# Nanobody recognition of a cyanobacterial CheW-like domain

A surface that mixes aliphatic side chains with charged and polar groups poses a chemical problem: a binder must cover the greasy parts without stranding the polar ones away from water. The site considered here, on a CheW-like domain-containing protein from Cyanobacteriota, is such a surface, and the binder is a 116-residue nanobody. All structures and outcomes described are model predictions, and none has been measured.

Target sequence: MFAPPAAPAERVLLMSSGELHLALPIGLVREVLVSAPVSRQGNSSTIAYQEMGEIKTVPVVLGRRPCPDTFTGTLVLMRAESLVGGLLAIACTGLPRLAGVTEKEWEAGSPLPPPWAGGEKSYRQGDRCYTFCAGIQPRA

Starting nanobody: QVQLQESGGGLVQAGGSLRLSCAASGNTSSIVWMGWYRQAPGKEREFVAGIASVLTEYADSVKGRFTISRDNAKNTVYLQMNSLKPEDTAVYYCAALPGRGLPEYWGQGTQVTVSS

Modelled complex:
Amino acid sequence: MFAPPAAPAERVLLMSSGELHLALPIGLVREVLVSAPVSRQGNSSTIAYQEMGEIKTVPVVLGRRPCPDTFTGTLVLMRAESLVGGLLAIACTGLPRLAGVTEKEWEAGSPLPPPWAGGEKSYRQGDRCYTFCAGIQPRA
Amino acid sequence: QVQLQESGGGLVQAGGSLRLSCAASGNTSSIVWMGWYRQAPGKEREFVAGIASVLTEYADSVKGRFTISRDNAKNTVYLQMNSLKPEDTAVYYCAALPGRGLPEYWGQGTQVTVSS
Repeated sequence: MFAPPAAPAERVLLMSSGELHLALPIGLVREVLVSAPVSRQGNSSTIAYQEMGEIKTVPVVLGRRPCPDTFTGTLVLMRAESLVGGLLAIACTGLPRLAGVTEKEWEAGSPLPPPWAGGEKSYRQGDRCYTFCAGIQPRA
Repeated sequence: QVQLQESGGGLVQAGGSLRLSCAASGNTSSIVWMGWYRQAPGKEREFVAGIASVLTEYADSVKGRFTISRDNAKNTVYLQMNSLKPEDTAVYYCAALPGRGLPEYWGQGTQVTVSS
């Protein structure tokens, strides 16, 4: 009687957003958008995202800052249940990639800066070190 | 619950092609990643190909020969396997990931046999 064993590698999306280099568990990734118009109002940047016949206003960041409305490029839409609306878009400086990372390939990491959660492990690929992201920290 | 059903396996001569299908049913709205693994007799299961949104990933041993694709309207992923070799002989399993970490849902598998 065969049942496949659990897969040994954790599926992640490797991405860069400004100086931030993240390994996002794929379960946090809602969608990768080729592009979307960014609207900026004051210190807030947003995109319109259509889901199940409803248009949602989703905040968008580039690294740790509101994304400029001149941004063109790929956006990663992430589940962020601690935010109103439950979603966050992350502007990519480059193309994101899928990867599997085995337990032995994870190395010790450093905490991510607020508002990002995670950072206890990292994955090295070439010159680049990607920090595991567990999502967005709840606001205190 | 999500159920995955593979189809399309069979016997094919080396150099030939097959297309596998994996149809997902049940609570499919939360699935963010789907992929294919394979297990040859006496070997550990190995990753073949995966897809999330528009992004794909392939094992080195199949890159350039296999193509994964998805029909979101049908909740179905396909694995187009070209230039098949006897070493591709295995049971192919579909897998899906609705949350973080490792894939949580698996199909029953479909046999692919490549004869020389």

Residues are numbered sequentially along each chain, without an antibody numbering scheme. Edits always refer to the binder, and each variant is built on and compared with the running best. At the start, the binder's Val32, Trp33, Ala52 and Leu97 gather around target Ile26, its Leu55 rests against target Leu98, and its Glu57 forms a salt bridge with target Arg11.

## CDR1, CDR2 and target residues 29 to 32

For the Val32Thr variant, the predicted binding affinity improves. In this CDR1 position, valine only packs against target Ile26. Threonine keeps that contact, adds packing on target Val29, and hydrogen-bonds to the Val29 backbone and to target Arg79. Binder Val54 also gains contact with target Val32. The two side chains are similar in shape, so the benefit probably comes from placing a hydroxyl near polar partners. This variant becomes the running best.

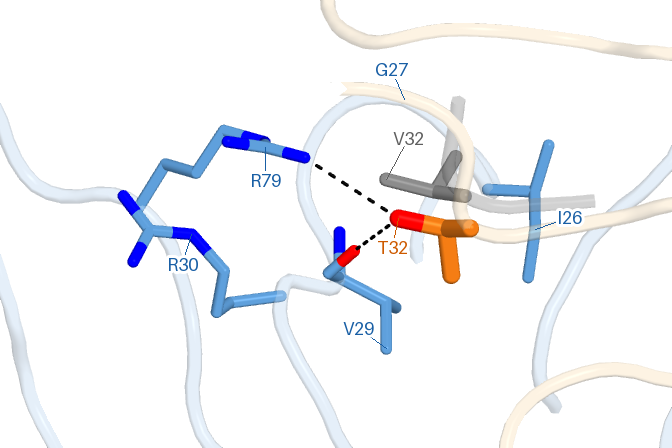
Val32Thr beside target Ile26, Val29 and Arg79, with the old side chain in gray, the new one in orange and target residues in blue. In every panel, a dashed line is a polar contact in that particular model; the text counts only contacts that most of the models share.

From what the model says, Ser53Ala likely diminishes binding greatly. Ser53, in CDR2, lies against target Glu31 and Val32 and hydrogen-bonds to the backbone of the latter. Alanine retains only the packing on target Val32, the pose shifts, and binder Val54 loses its new contact. The serine hydroxyl appears to hold the loop in register with the target strand.

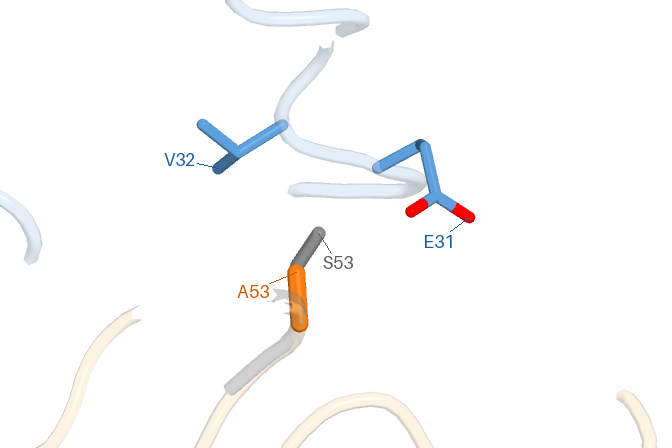
Ser53Ala with target Glu31 and Val32.

The Ser53Gln substitution sharply reduces predicted affinity for the target. Glutamine still touches target Glu31, but bonds to the backbone of target Arg30 instead of Val32. The binder shifts, and its Thr32 loses its hold on target Val29 and Arg79, although binder Tyr37 and Leu102 find new contacts. Polarity alone seems insufficient, perhaps because the donor must also have serine's short reach. Ser53 stays.

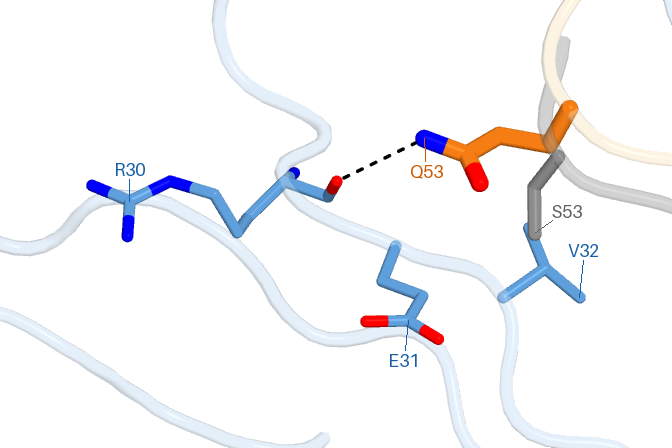
Ser53Gln with target Arg30, Glu31 and Val32.

## The face toward target Arg11 and Leu98

Trp33Leu/Ser53Tyr/Leu55Val/Glu57Ile in the binder is expected to lower affinity for the target substantially. The model cannot place this variant with confidence, so its contacts are unknown. The edits shrink the CDR1 side chain covering target Arg11 and Ile26, shorten the CDR2 leucine lying on target Val32, Pro96 and Leu98, and remove both the serine and the salt bridge. Losing Ser53 might suffice, but the effects cannot be separated.

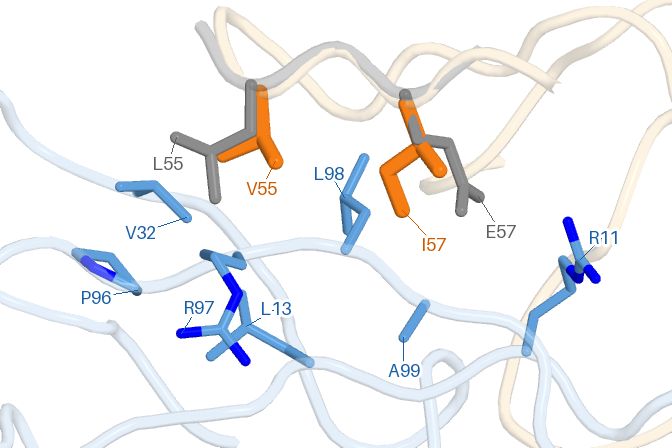
Leu55Val and Glu57Ile laid onto the earlier design's pose, near target Arg11, Val32, Pro96 and Leu98.

For the Gly50Ala variant, the computed affinity declines. Both residues only graze target Leu98 from CDR2, and binder Tyr37 gains a hydrogen bond to target Arg11. These contacts do not explain the loss. The added methyl may disturb the nanobody's own packing or backbone geometry.

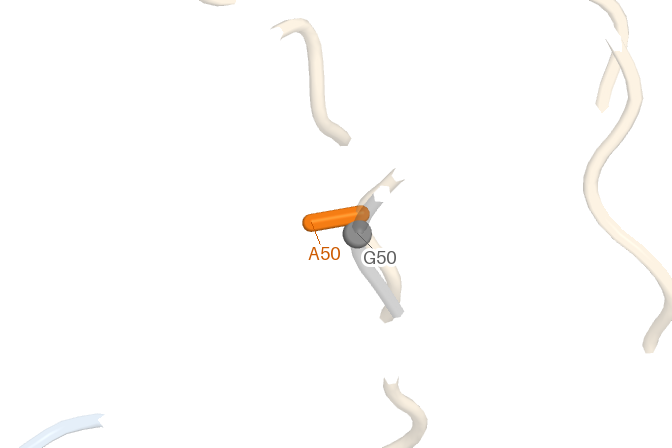
Gly50Ala, with no target residue close enough to be drawn.

The model suggests that Ser53Thr/Glu57Tyr/Leu97Phe/Arg100Tyr likely weakens binding severely. No reliable pose emerges. In the running best, CDR3 uses Leu97 to pack on target Arg11 and Ile26, while its Arg100 touches target Leu28 and pairs backbone to backbone with target Gly27. Three new rings may crowd the interface, but the serine changes too, and no single edit can be blamed.

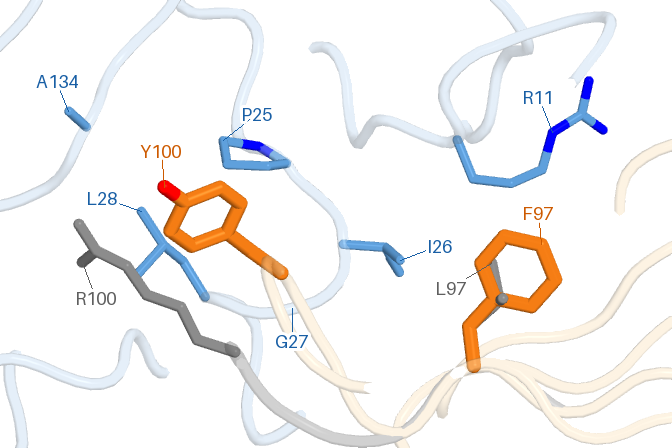
Arg100Tyr and Leu97Phe laid onto the earlier design's pose, near target Arg11, Ile26, Gly27 and Leu28.

The Gly50Met/Ala52Ser/Glu57Val/Leu97Trp combination greatly reduces modelled affinity for the target. Its placement is also uncertain. It adds bulk at binder positions 50 and 97, puts a hydroxyl where Ala52 meets target Leu98, and removes the charge facing target Arg11. Since Ser53 is intact, keeping that residue is evidently no guarantee.

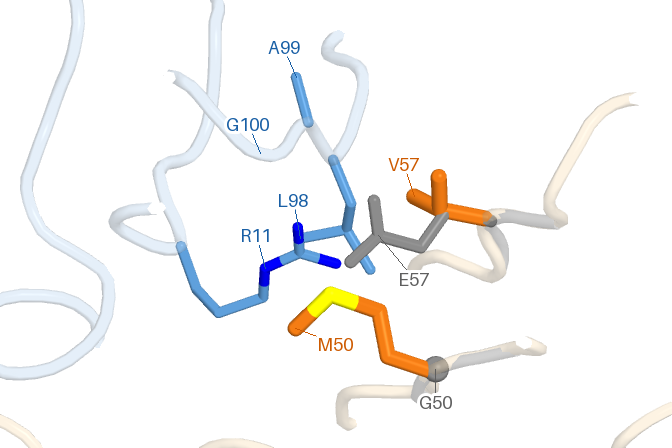
Glu57Val and Gly50Met laid onto the earlier design's pose, near target Arg11, Leu98, Ala99 and Gly100.

Glu57Tyr alone is expected to lower affinity for the target markedly. The glutamate pairs with target Arg11 and lies along target Leu98 and Ala99, whereas the tyrosine variant has no dependable pose. Either the lost charge or the bulky ring could be responsible. This edit may also be enough to account for the earlier combination containing it.

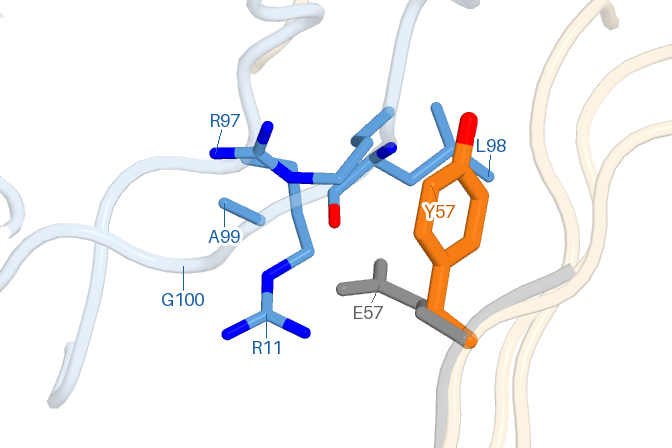
Glu57Tyr laid onto the earlier design's pose, near target Arg11, Leu98 and Ala99.

For the Gly50Val variant, the predicted affinity declines steeply. The faint contact with target Leu98 gives way to a complex the model cannot settle. Branched valine fares worse than alanine, which suggests that this position has little room for a side chain. The running best still carries only Val32Thr.

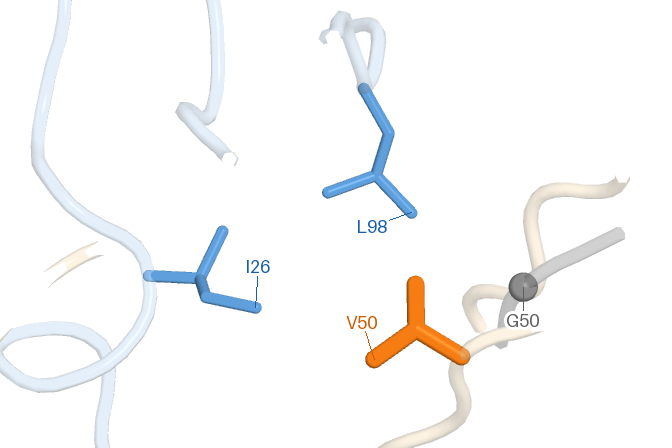
Gly50Val with target Ile26 and Leu98.

## The surface around target Ile26 and Val29

From what the model says, Thr32Ser likely has little effect on binding. Serine gives up the packing on target Ile26 and Val29 but keeps the hydrogen bonds to the Val29 backbone and Arg79. This supports the inference that the hydroxyl matters more than the methyl. With no clear gain, threonine is retained.

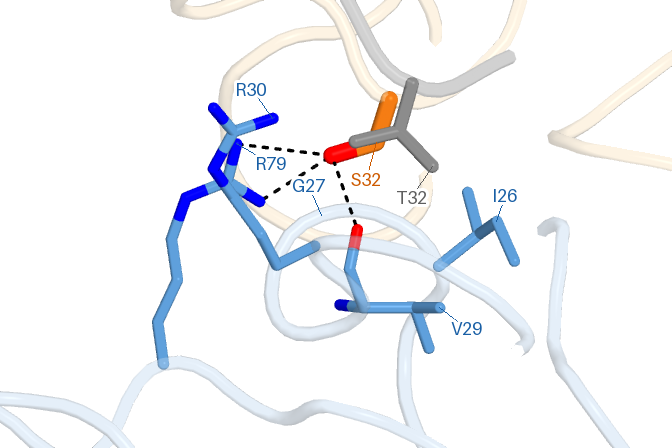
Thr32Ser with target Ile26, Val29 and Arg79.

The Ala52Leu substitution enhances predicted affinity for the target. Alanine reaches only target Leu98 in the running best, while leucine extends from CDR2 to target Ile26 and Val29 as well. Binder Thr32 trades its Val29 packing and Arg79 bond for contact with target Arg30, and binder Val54 leaves target Val32. Filling the space among these aliphatic side chains apparently outweighs the losses, and Leu52 is carried forward.

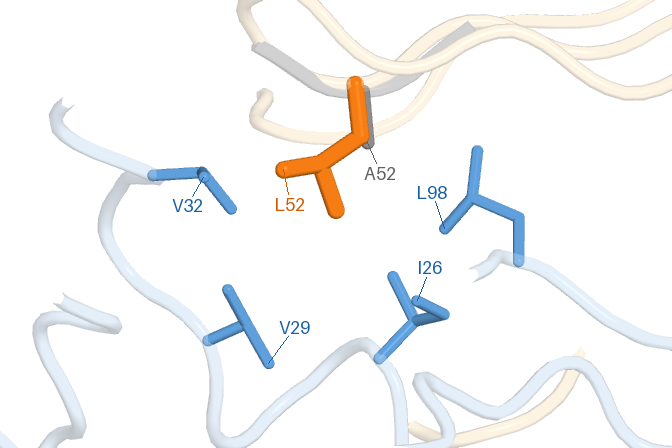
Ala52Leu with target Ile26, Val29, Val32 and Leu98.

Leu97Gln/Gly99Phe/Arg100Gly/Glu104Leu in the binder is expected to raise affinity for the target. All four edits lie in CDR3. Where Gly99 only brushes target Gly27, phenylalanine packs against target Leu28, Val29, Arg30, Arg79 and Leu87, a setting whose aliphatic chains and arginines could suit an aromatic ring. Gln97 keeps target Ile26 and exchanges Arg11 for Gly27. Binder Gly100 preserves the backbone bond to target Gly27 and adds one to target Arg79, while position 104 makes no lasting contact before or after.

Elsewhere, the backbone of binder Ser29 bonds to target Arg30, binder Glu57 bonds to the backbone of target Gly100, and binder Trp33 leaves target Arg11. Phe99 is a plausible contributor, but no variant isolates it. All four edits enter the running best.

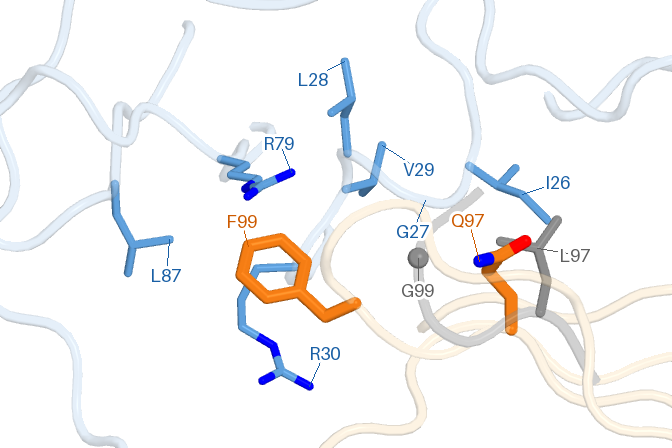
Gly99Phe and Leu97Gln with target Ile26, Gly27, Leu28, Val29, Arg30, Arg79 and Leu87.

## CDR2 along target residues 96 to 100

For the Glu57Asn variant, the computed affinity holds roughly steady. Asparagine keeps contact with target Leu98 but loses the Arg11 salt bridge, the Ala99 packing and the bond to the target Gly100 backbone. The charge therefore seems dispensable here. Tyrosine's result may owe more to bulk, though it was obtained in an earlier design. Glu57 remains.

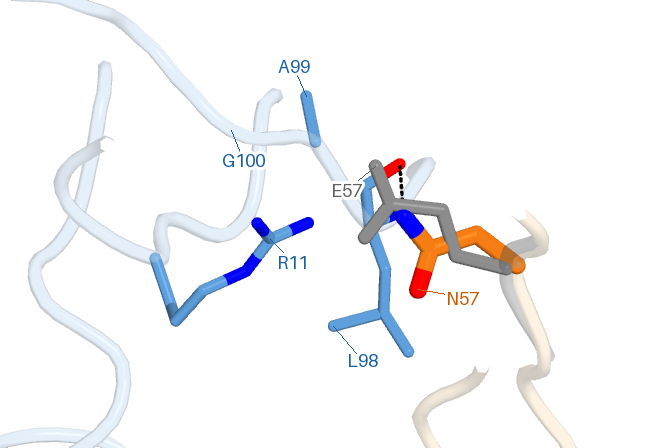
Glu57Asn with target Arg11, Leu98, Ala99 and Gly100.

According to the model, Leu52Phe/Ser53Gly/Glu57Pro/Phe99Arg likely diminishes binding drastically. No trustworthy pose is found. The edits enlarge the leucine fitted among target Ile26, Val29 and Leu98, delete the serine hydroxyl, constrain the backbone at binder position 57, and bring a positive charge toward target Arg30 and Arg79. Any of these could contribute.

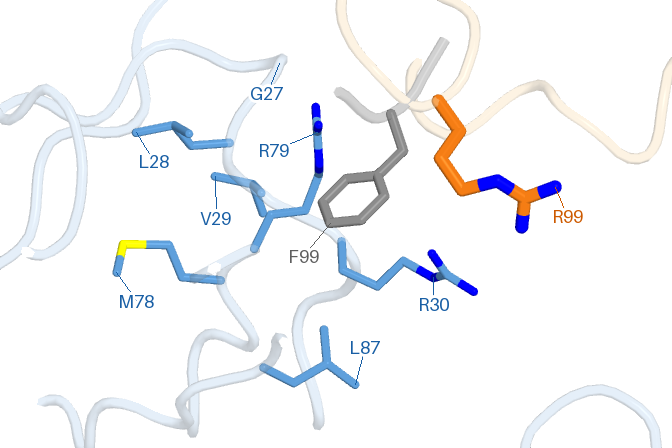
Phe99Arg with target Leu28, Val29, Arg30, Arg79 and Leu87.

The Leu55Ile substitution is predicted to be about neutral with respect to affinity for the target. Both isomers pack on target Val32 and Leu98, with isoleucine touching target Arg97 in place of Pro96. This position seems to accept either branching pattern, and leucine is kept.

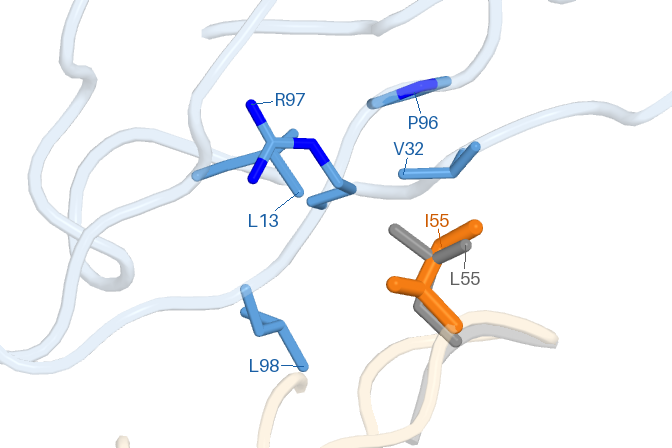
Leu55Ile with target Val32, Pro96, Arg97 and Leu98.

## The assembled interface

The best design overall carries Val32Thr/Ala52Leu/Leu97Gln/Gly99Phe/Arg100Gly/Glu104Leu. It is predicted to bind far better than the starting nanobody, and its interface is modelled with confidence.

Final nanobody: QVQLQESGGGLVQAGGSLRLSCAASGNTSSITWMGWYRQAPGKEREFVAGILSVLTEYADSVKGRFTISRDNAKNTVYLQMNSLKPEDTAVYYCAAQPFGGLPLYWGQGTQVTVSS

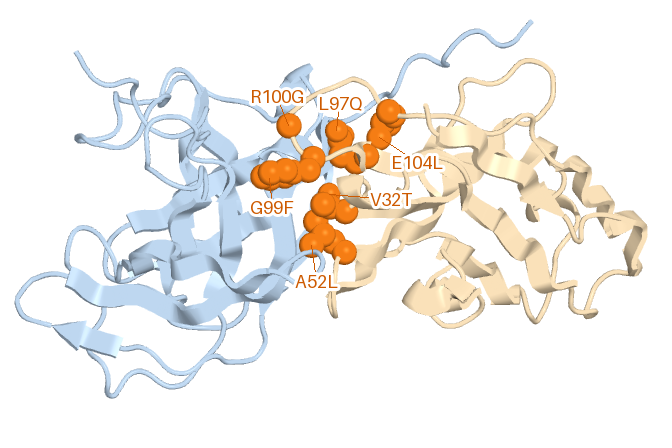
The whole final complex, with the target in pale blue, the binder in pale orange and the side chains that differ from the start as orange spheres.

Against this target, the predictions favor short hydroxyl side chains facing the backbone: serine at binder position 53 for target Val32, and threonine or serine at binder position 32 for target Val29. They favor aliphatic packing around target Leu98, with leucine at binder position 52 and leucine or isoleucine at 55. In CDR3, they favor Gln97, Phe99, Gly100 and Leu104 as a set, with the ring lying among target Leu28, Val29, Arg30, Arg79 and Leu87, and the loop backbone bonded to target Gly27.

Binder position 57 accepts glutamate or asparagine, so a salt bridge to target Arg11 appears optional. The predictions argue against tyrosine there, against adding a side chain at binder position 50, and against removing the hydroxyl of Ser53 or exchanging it for a longer polar group.